# Substitutions in a nanobody against a DUF2004 protein

The target is a DUF2004 domain-containing protein from unclassified Bacteroidota.

Target sequence: MEIKVKNGIDNLLFGASRELVEKTLGKFDKEYFDDDGNILYQYNKLKLTLTFYKDEGFKLAYIQCSSNEITLFGEKIIGKDLEGVFKLLEEKEISDFEYEDYDSFETYTNEDNWLVLNIEYGEVNEIEIGVIINDDDEYEWKV

Starting nanobody sequence: QVQLVESGGGLVQPGRSLRLSCAASGYTLRNAKVAWYRQAPGKQRELVASILGPSRTLYADSVKGRFTISRDNGKNTVYLQMNSLKPEDTAVYYCNVRKKDYWGQGTQVTVSS

Folding the sequences together gives this model.
């Protein structure tokens, strides 16, 4: 299961419908709504949360994953030390992360690629990616 | 020519609420990472809350459950709703965008009896 920065996860691309996601991954374990009315699907075995934006016709727009089987540029990164992950990302020309400390966890965010690394105890414990917005204030959907 | 303007600060009693605004010009806040920071006299500036993309919100432990960050894209404005204010929340509050490149001038919040 491969995170594809700017694009999605495996063959599920940003802009995918809920029907396509369910056809591809099967039935979600949990469905719920956030405060803005977006729909979230949880897949417990995959440790995957998918967010479908209400204002965009419930298109797949945000992906969070904490599975130790997830790969980024072909490498498993959950539980890997932060220095090793940054070396990989720098080799792929992804740099300029913004560090933020929320006390119980930390984040490194690359806004240009909308890539977020969630850190606990010096290790990556979760990855987040989102659909990016271009200079014309439009989402860059891949479907 | 990016400009961030904070407003909504003031003097309030403990337990009360304030709503801070961060209005942007020359920069579109939609889907941007926007953060609120605060700095008390003699202390380092500390992170309070962030909004990441359209709806992902994150909070420092000290404000979680009391503060809410939100965005109104129609007004190009980010808000910080601060409930159940405590004296230790007294600080100048700043908004920040784009890798700490742009900061507002700050708005003073004072919580005292």

All structures and outcomes here are computed predictions, not experimental measurements.

## Design 1

Binder K33 forms a salt bridge with target E100 and also touches T109 and E111; binder K100 has no steady partner. What is the net effect on binding of K33→M and K100→L?

Result: Essentially none is predicted, so the starting nanobody remains the current lead. M33 packs against target E100, T109 and E111, while binder Y37 gains a hydrogen bond to E100. These contacts may offset the lost bridge.

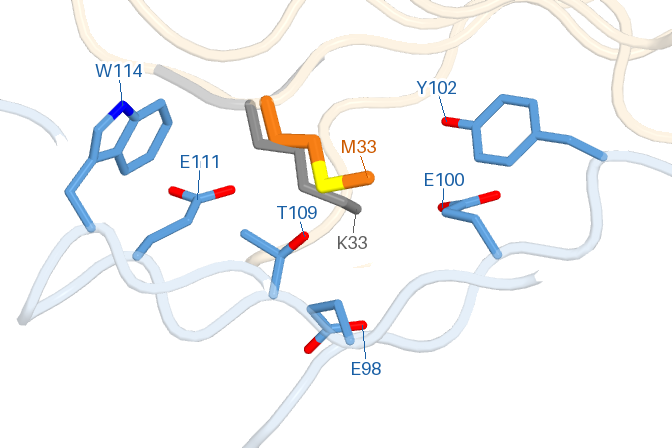
K33→M near target E100, T109 and E111, with the old side chain gray, the new one orange and target residues blue. The close-ups each come from a single predicted structure, whose polar contacts are dashed; the text follows the consensus of the predictions, so the two can differ.

## Design 2

Binder R30 pairs with target E56, while binder R56 pairs with target E128 and rests against Y62. Statement: R30→Q with R56→F would impair recognition. True?

Result: True, predicted recognition is greatly impaired, and no reliable bound arrangement emerges. Removing positive charges that face an acidic surface is a plausible cause.

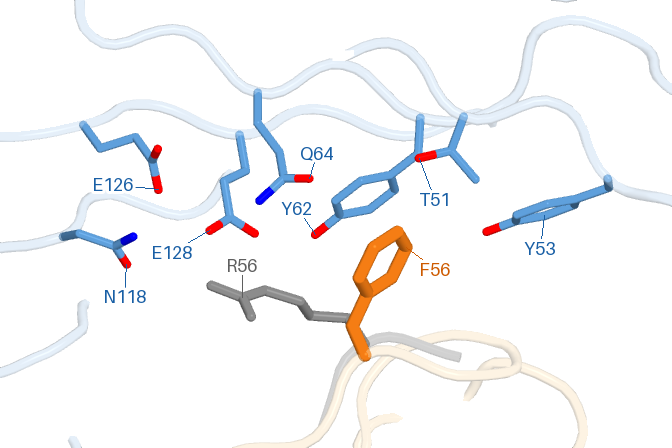
R56→F near target Y62, E126 and E128.

## Design 3

Binder T28 grazes target D137, and binder R56 bridges to target E128. Do T28→D and R56→I leave binding unchanged?

Result: No, predicted binding falls sharply. I56 still meets target Y62 but cannot form the salt bridge, and D28 puts a negative charge beside target D137. Either could account for the loss.

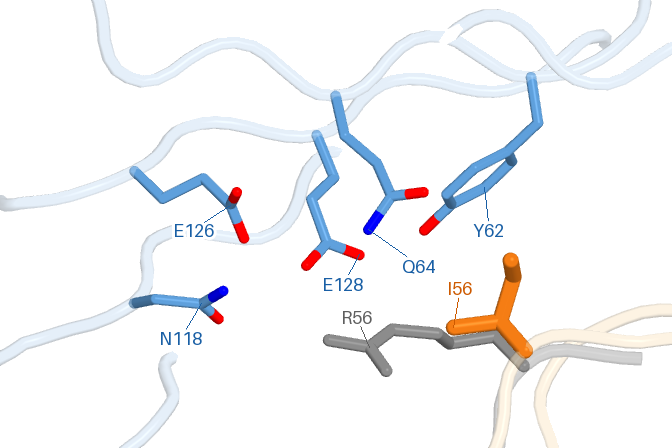
R56→I near target Y62 and E128.

## Design 4

Binder K33 contacts target E100, T109 and E111, and binder L52 lies against target W114. Binder S55 only skims the surface, and Y27 has no lasting contact. Do Y27→F, K33→P, L52→S and S55→F weaken binding?

Result: Yes, the predicted loss is large, and the nanobody cannot be placed with confidence. Proline may distort the backbone that bonds to target E111, and serine offers W114 little nonpolar surface.

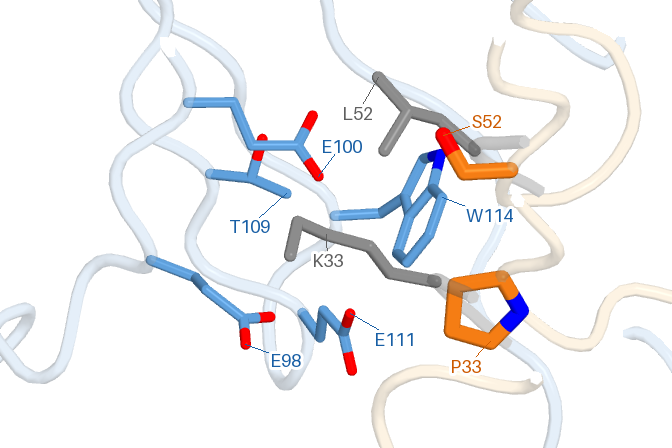
K33→P and L52→S near target E100, E111 and W114.

## Design 5

Binder R30 pairs with target E56 and hydrogen-bonds to the D137 backbone. Binder S55 brushes target D34, D36, N38 and Y53. Do R30→K and S55→N disrupt association?

Result: No, predicted association improves, and this becomes the current lead. K30 keeps the backbone bond and trades the salt bridge for packing against target I133 and Y139. N55 remains peripheral, so the lysine seems the likelier contributor, though it is not tested alone.

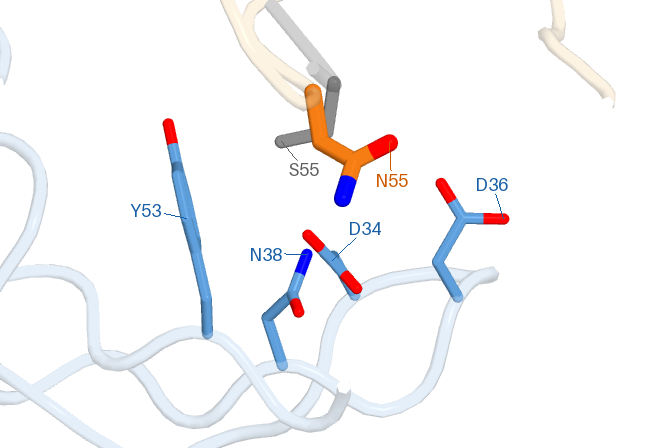
S55→N near target D34, D36, N38 and Y53.

## Design 6

Binder L52 meets target W114, and binder L58 meets target Y102 and F105. Binder A32 and K99 make only glancing contacts in the current lead. What is the net effect of A32→K, L52→G, L58→Q and K99→R?

Result: A net loss in predicted binding. R99 forms a salt bridge with target D112, but G52 hardly reaches W114, and Q58 sets a polar group against the target's aromatic pair. Poorer hydrophobic packing probably outweighs the added charge pairing.

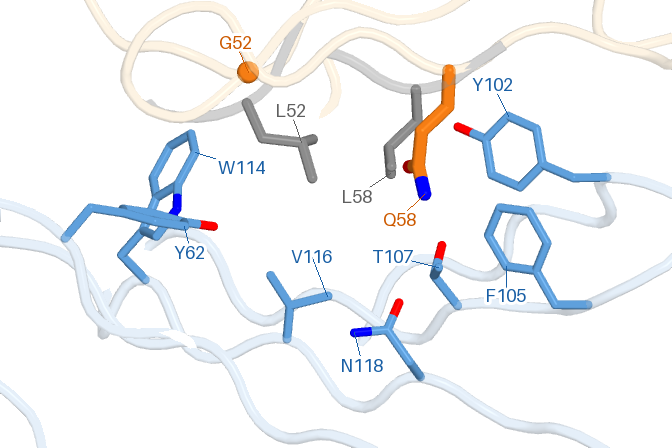
L58→Q and L52→G near target Y102, F105 and W114.

## Design 7

Binder T28 hydrogen-bonds to target D137, K33 pairs with target E98 and E100, P54 rests on target Y53, and N55 is scarcely engaged. Statement: T28→S, K33→Y, P54→M and N55→S would impair recognition. True?

Result: Not true; predicted recognition improves, making this the current lead. Y33 packs against target T109 and W114, and M54 reaches target Y53, A61, V131, Y139 and W141. S28 keeps the bond to target D137, and S55 gains one to target N38. Broader nonpolar contact may more than repay the lost salt bridges.

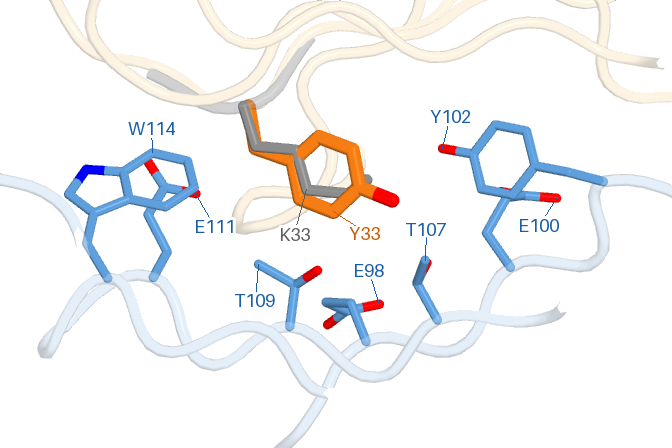
K33→Y near target E100, T109, E111 and W114.

## Design 8

Binder S28 and S50 hydrogen-bond to target D137 and Y102, respectively. Binder R56 pairs with target E126 and E128, and L58 lies against target Y102 and F105. Do S28→R, S50→I, R56→Y and L58→I leave binding unchanged?

Result: No, predicted binding drops steeply, with no dependable model of the complex. Losing the hydroxyl of S50 and the charge of R56 may both contribute.

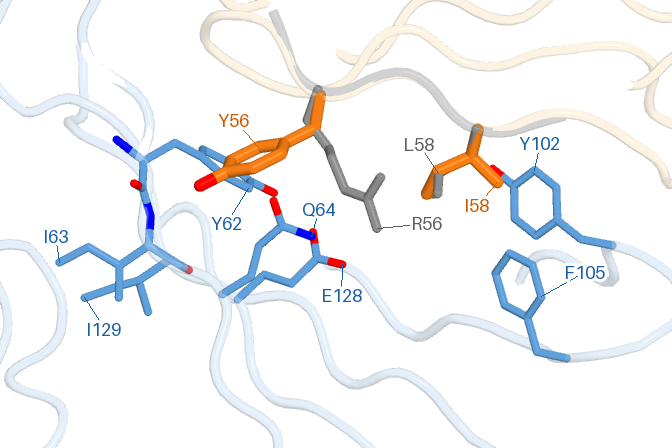
R56→Y and L58→I, laid onto the earlier design's pose, near target Y62, Y102, F105 and E128.

## Design 9

Binder N31 bonds to the target V131 backbone and touches I133 and Y139. Binder R56 pairs with target E126 and E128, R98 pairs with target E98 and E100, and Y59 grazes target Y102. Do N31→K, R56→N, Y59→I and R98→V weaken binding?

Result: Yes, predicted binding is far weaker. K31 gains a salt bridge to target D137 but loses the V131 bond. N56 hydrogen-bonds to target Y62 and E128, and V98 merely touches target E98. These seem poor replacements for the arginines' salt bridges.

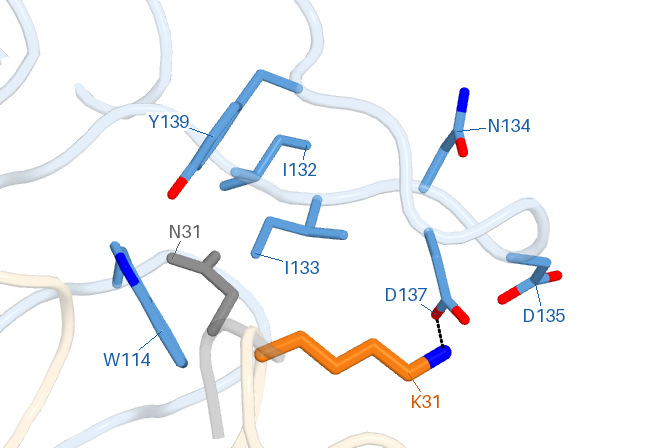
N31→K near target I133, D137 and Y139.

## Design 10

Binder Y33 sits against target T109 and W114, and binder L52 against target W114 and V116. Do Y33→Q and L52→Y disrupt association?

Result: Yes, predicted association suffers. Both positions keep those partners and add hydrogen bonds to target E100, with Y52 also bonding to target Y102 and T107. However, binder Y37, S50 and M54 lose some packing. The new bonds may not repay the cost of burying polar groups and shifting neighbours.

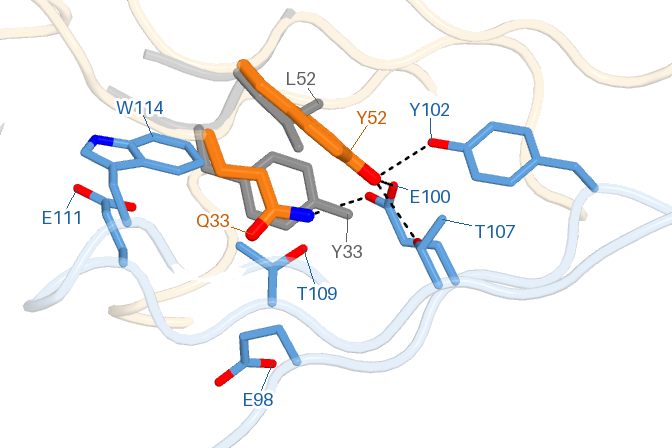
Y33→Q and L52→Y near target E100, Y102, T107 and W114.

## Design 11

Binder Y33 covers target T109 and W114, while binder L58 contacts target Y102 and F105. What is the net effect of Y33→G and L58→W?

Result: A large net loss in predicted binding. G33 retains only its backbone bond to target E111. W58 extends to target T107 and V116, but binder S50 no longer packs against Y102. A gap at one position and crowding at the other could explain this.

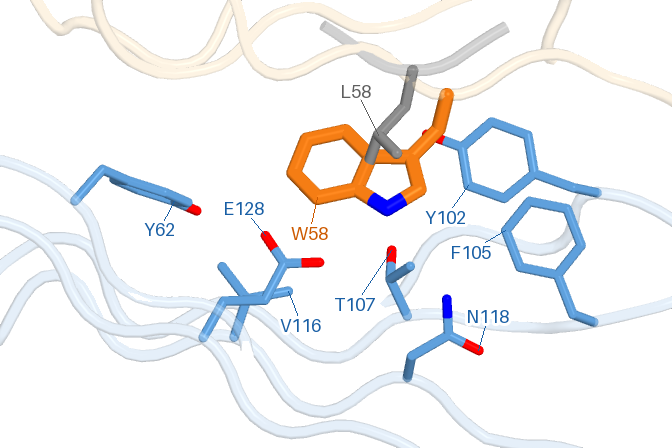
L58→W near target Y102, F105, T107 and V116.

## Design 12

Binder S28 bonds to target D137, and K30 lies along target I133, D137 and Y139. Binder L52 meets target W114 and V116, and L58 meets target Y102 and F105. Statement: S28→G, K30→L, L52→F and L58→W would impair recognition. True?

Result: True, predicted recognition is severely impaired, and the binder's placement is uncertain. The larger rings may not fit where the leucines do, and the hold on the target's D137 loop may loosen.

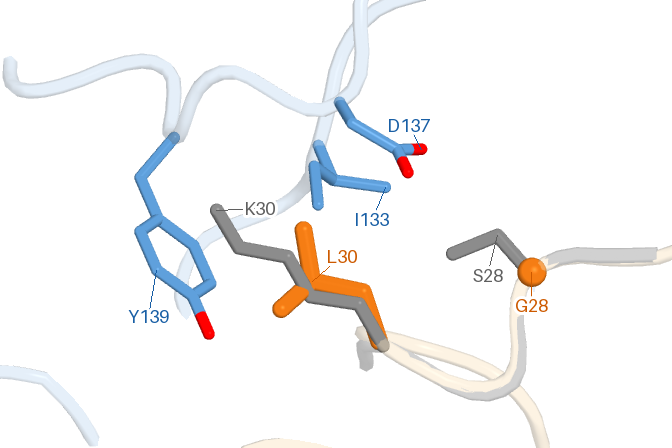
K30→L and S28→G, laid onto the earlier design's pose, near target I133, D137 and Y139.

## Design 13

Binder S50 hydrogen-bonds to target Y102, and binder R56 engages target Y62, E126 and E128. Do S50→Y and R56→K leave binding unchanged?

Result: No, predicted binding goes far down, and no convincing complex forms. Preserving charge is not enough here: tyrosine may be too large for position 50, lysine may lack arginine's reach and bonding geometry, or both.

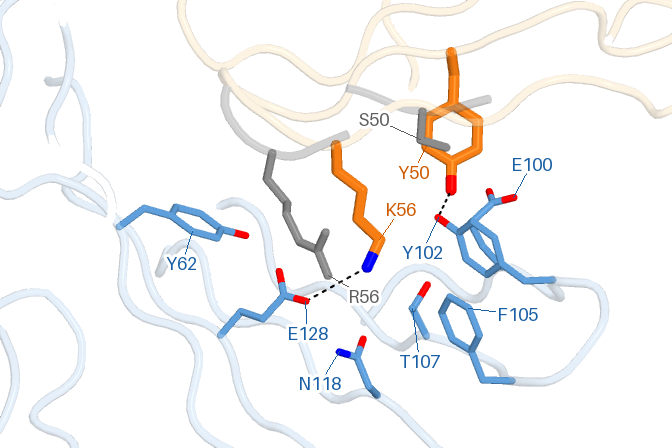
R56→K and S50→Y near target Y62, Y102 and E128.

## Design 14

Binder Y33 and L52 both touch target W114, Y59 brushes target Y102, and R98 pairs with target E98 and E100. Do Y33→D, L52→F, Y59→D and R98→N weaken binding?

Result: Yes, by a wide predicted margin. D33 places a negative charge near target E100, while N98 offers that glutamate only a hydrogen bond. F52 and D59 keep their predecessors' partners, which suggests unfavorable electrostatics as the main problem.

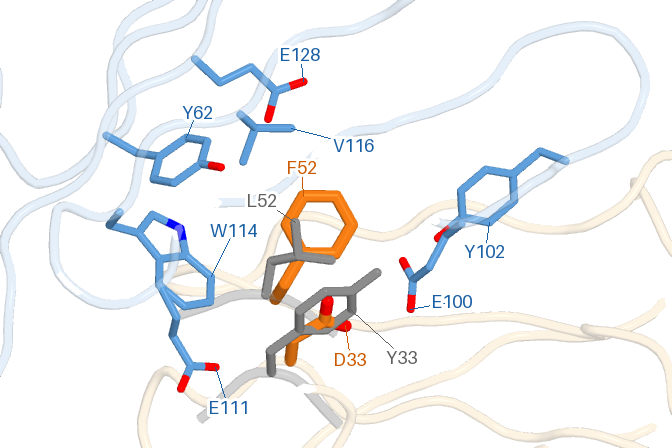
Y33→D and L52→F near target E100, W114 and V116.

## Design 15

Binder S50 and L58 contact target Y102, which binder Y59 also grazes. Binder L52 rests on target W114 and V116. Do S50→R, L52→Y, L58→H and Y59→S disrupt association?

Result: Yes, predicted association is badly disrupted. There is no trustworthy structure to show why, but added bulk and polarity probably suit this aromatic patch poorly.

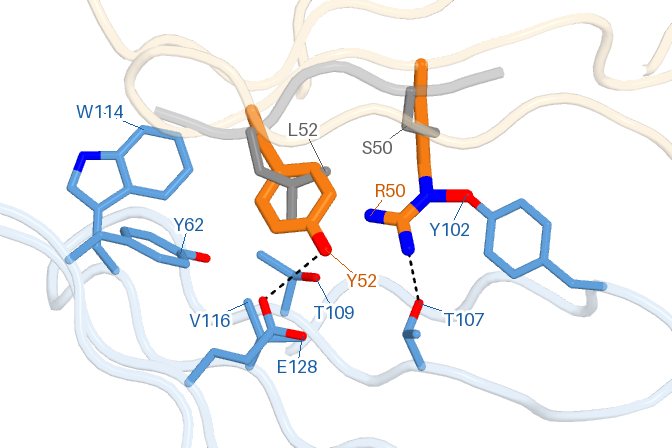
L52→Y and S50→R near target Y102, W114 and V116.

## Design 16

Binder N31 hydrogen-bonds to target W114 and V131, and A32 skims target E111 and W114. Binder L52 touches target W114 and V116, and R98 pairs with target E98 and E100. What is the net effect of N31→L, A32→N, L52→V and R98→F?

Result: A large predicted loss. L31 and F98 still pack against the target but form none of the earlier polar bonds, V52 falls short of target V116, and N32 stays marginal. Nonpolar contact apparently cannot replace what is lost.

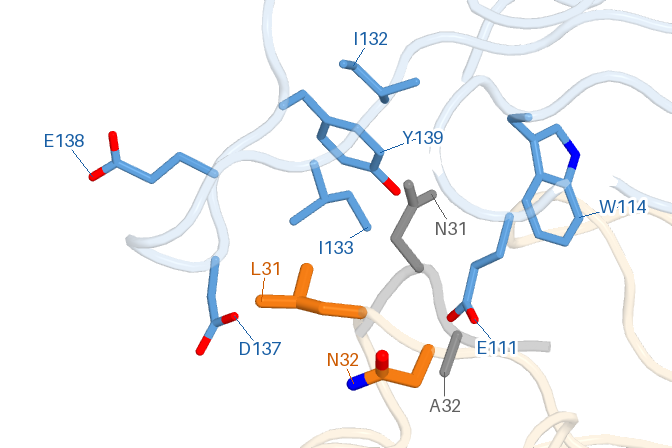
N31→L and A32→N near target E111, W114, I133 and D137.

## Design 17

Binder M54 contacts a nonpolar patch around target Y53, and S55 bonds to target N38. Binder R98 pairs with target E98 and E100, while binder K100 has no steady partner. Statement: M54→P, S55→Y, R98→K and K100→D would impair recognition. True?

Result: Not true; recognition is predicted to improve, and this becomes the current lead. Y55 packs against target D36, N38, Y53 and D55 and hydrogen-bonds to D55. P54 touches target Y53 and I133, K98 retains the bridge to target E100, and binder D100 stays unengaged. The tyrosine's contacts may compensate for proline's smaller footprint, though its share is not isolated.

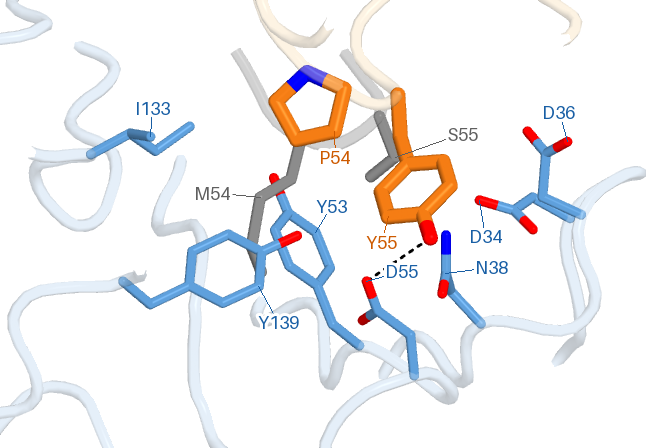
M54→P and S55→Y near target D36, N38, Y53, D55 and I133.

## Design 18

Binder S28, G53 and Y59 lightly touch target D137, W114 and Y102, respectively, while binder R56 engages target Y62 and E128. Do S28→K, G53→R, R56→P and Y59→F leave binding unchanged?

Result: No, predicted binding falls greatly. R53 gains contacts with target W114, V131 and I133, but P56 loses the bridge to target E128. Removing a glycine and adding a proline may also strain the binder loop.

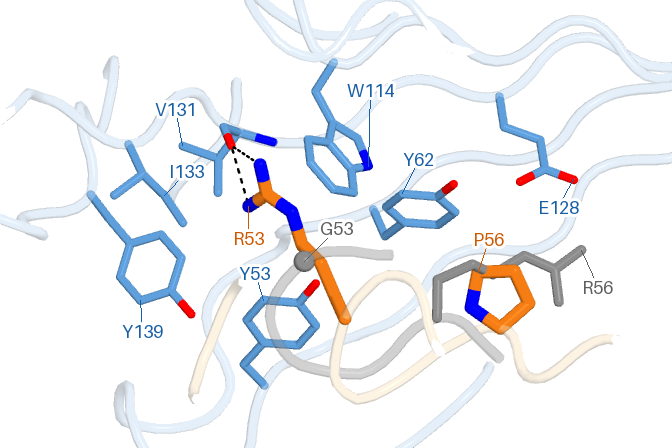
G53→R and R56→P near target Y62, W114, E128 and V131.

## What the predictions favor

Design 17 is the best overall, with far better predicted binding than the start. It carries T28→S, R30→K, K33→Y, S55→Y, R98→K and K100→D, numbered sequentially along the chain.

Final sequence: QVQLVESGGGLVQPGRSLRLSCAASGYSLKNAYVAWYRQAPGKQRELVASILGPYRTLYADSVKGRFTISRDNGKNTVYLQMNSLKPEDTAVYYCNVKKDDYWGQGTQVTVSS

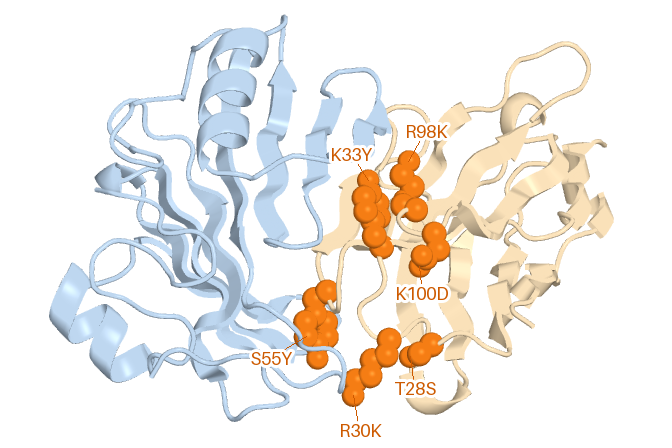
The final complex, with the target pale blue, the binder pale orange and side chains that differ from the start as orange spheres.

Because substitutions come in groups, single-position preferences are inferences. The predictions favor positive charges that meet the target's acids: binder R56 at target E128, lysine or arginine at binder 98 near target E100, and binder K99 at target D112. Every design replacing R56 fares far worse.

They also favor closely fitted packing. Binder L52 suits the region around target W114, while binder L47, L58 and the small hydroxyl-bearing S50 surround target Y102. Tyrosine suits binder 33, over target T109, and binder 55, beside target Y53 and D55. Binder 54 accepts proline or methionine. Binder K30 and N31 hold the target's I133–D137 loop, and framework Y37 and D61, never varied, hydrogen-bond to target E100 and S104, respectively.

The predictions discourage acidic side chains beside target E100 or D137, neutral residues at binder 56 or 98, bulk at binder 50, and replacing binder L52 or L58. Extra contacts tend not to help when they cost the packing and charge pairing already in place.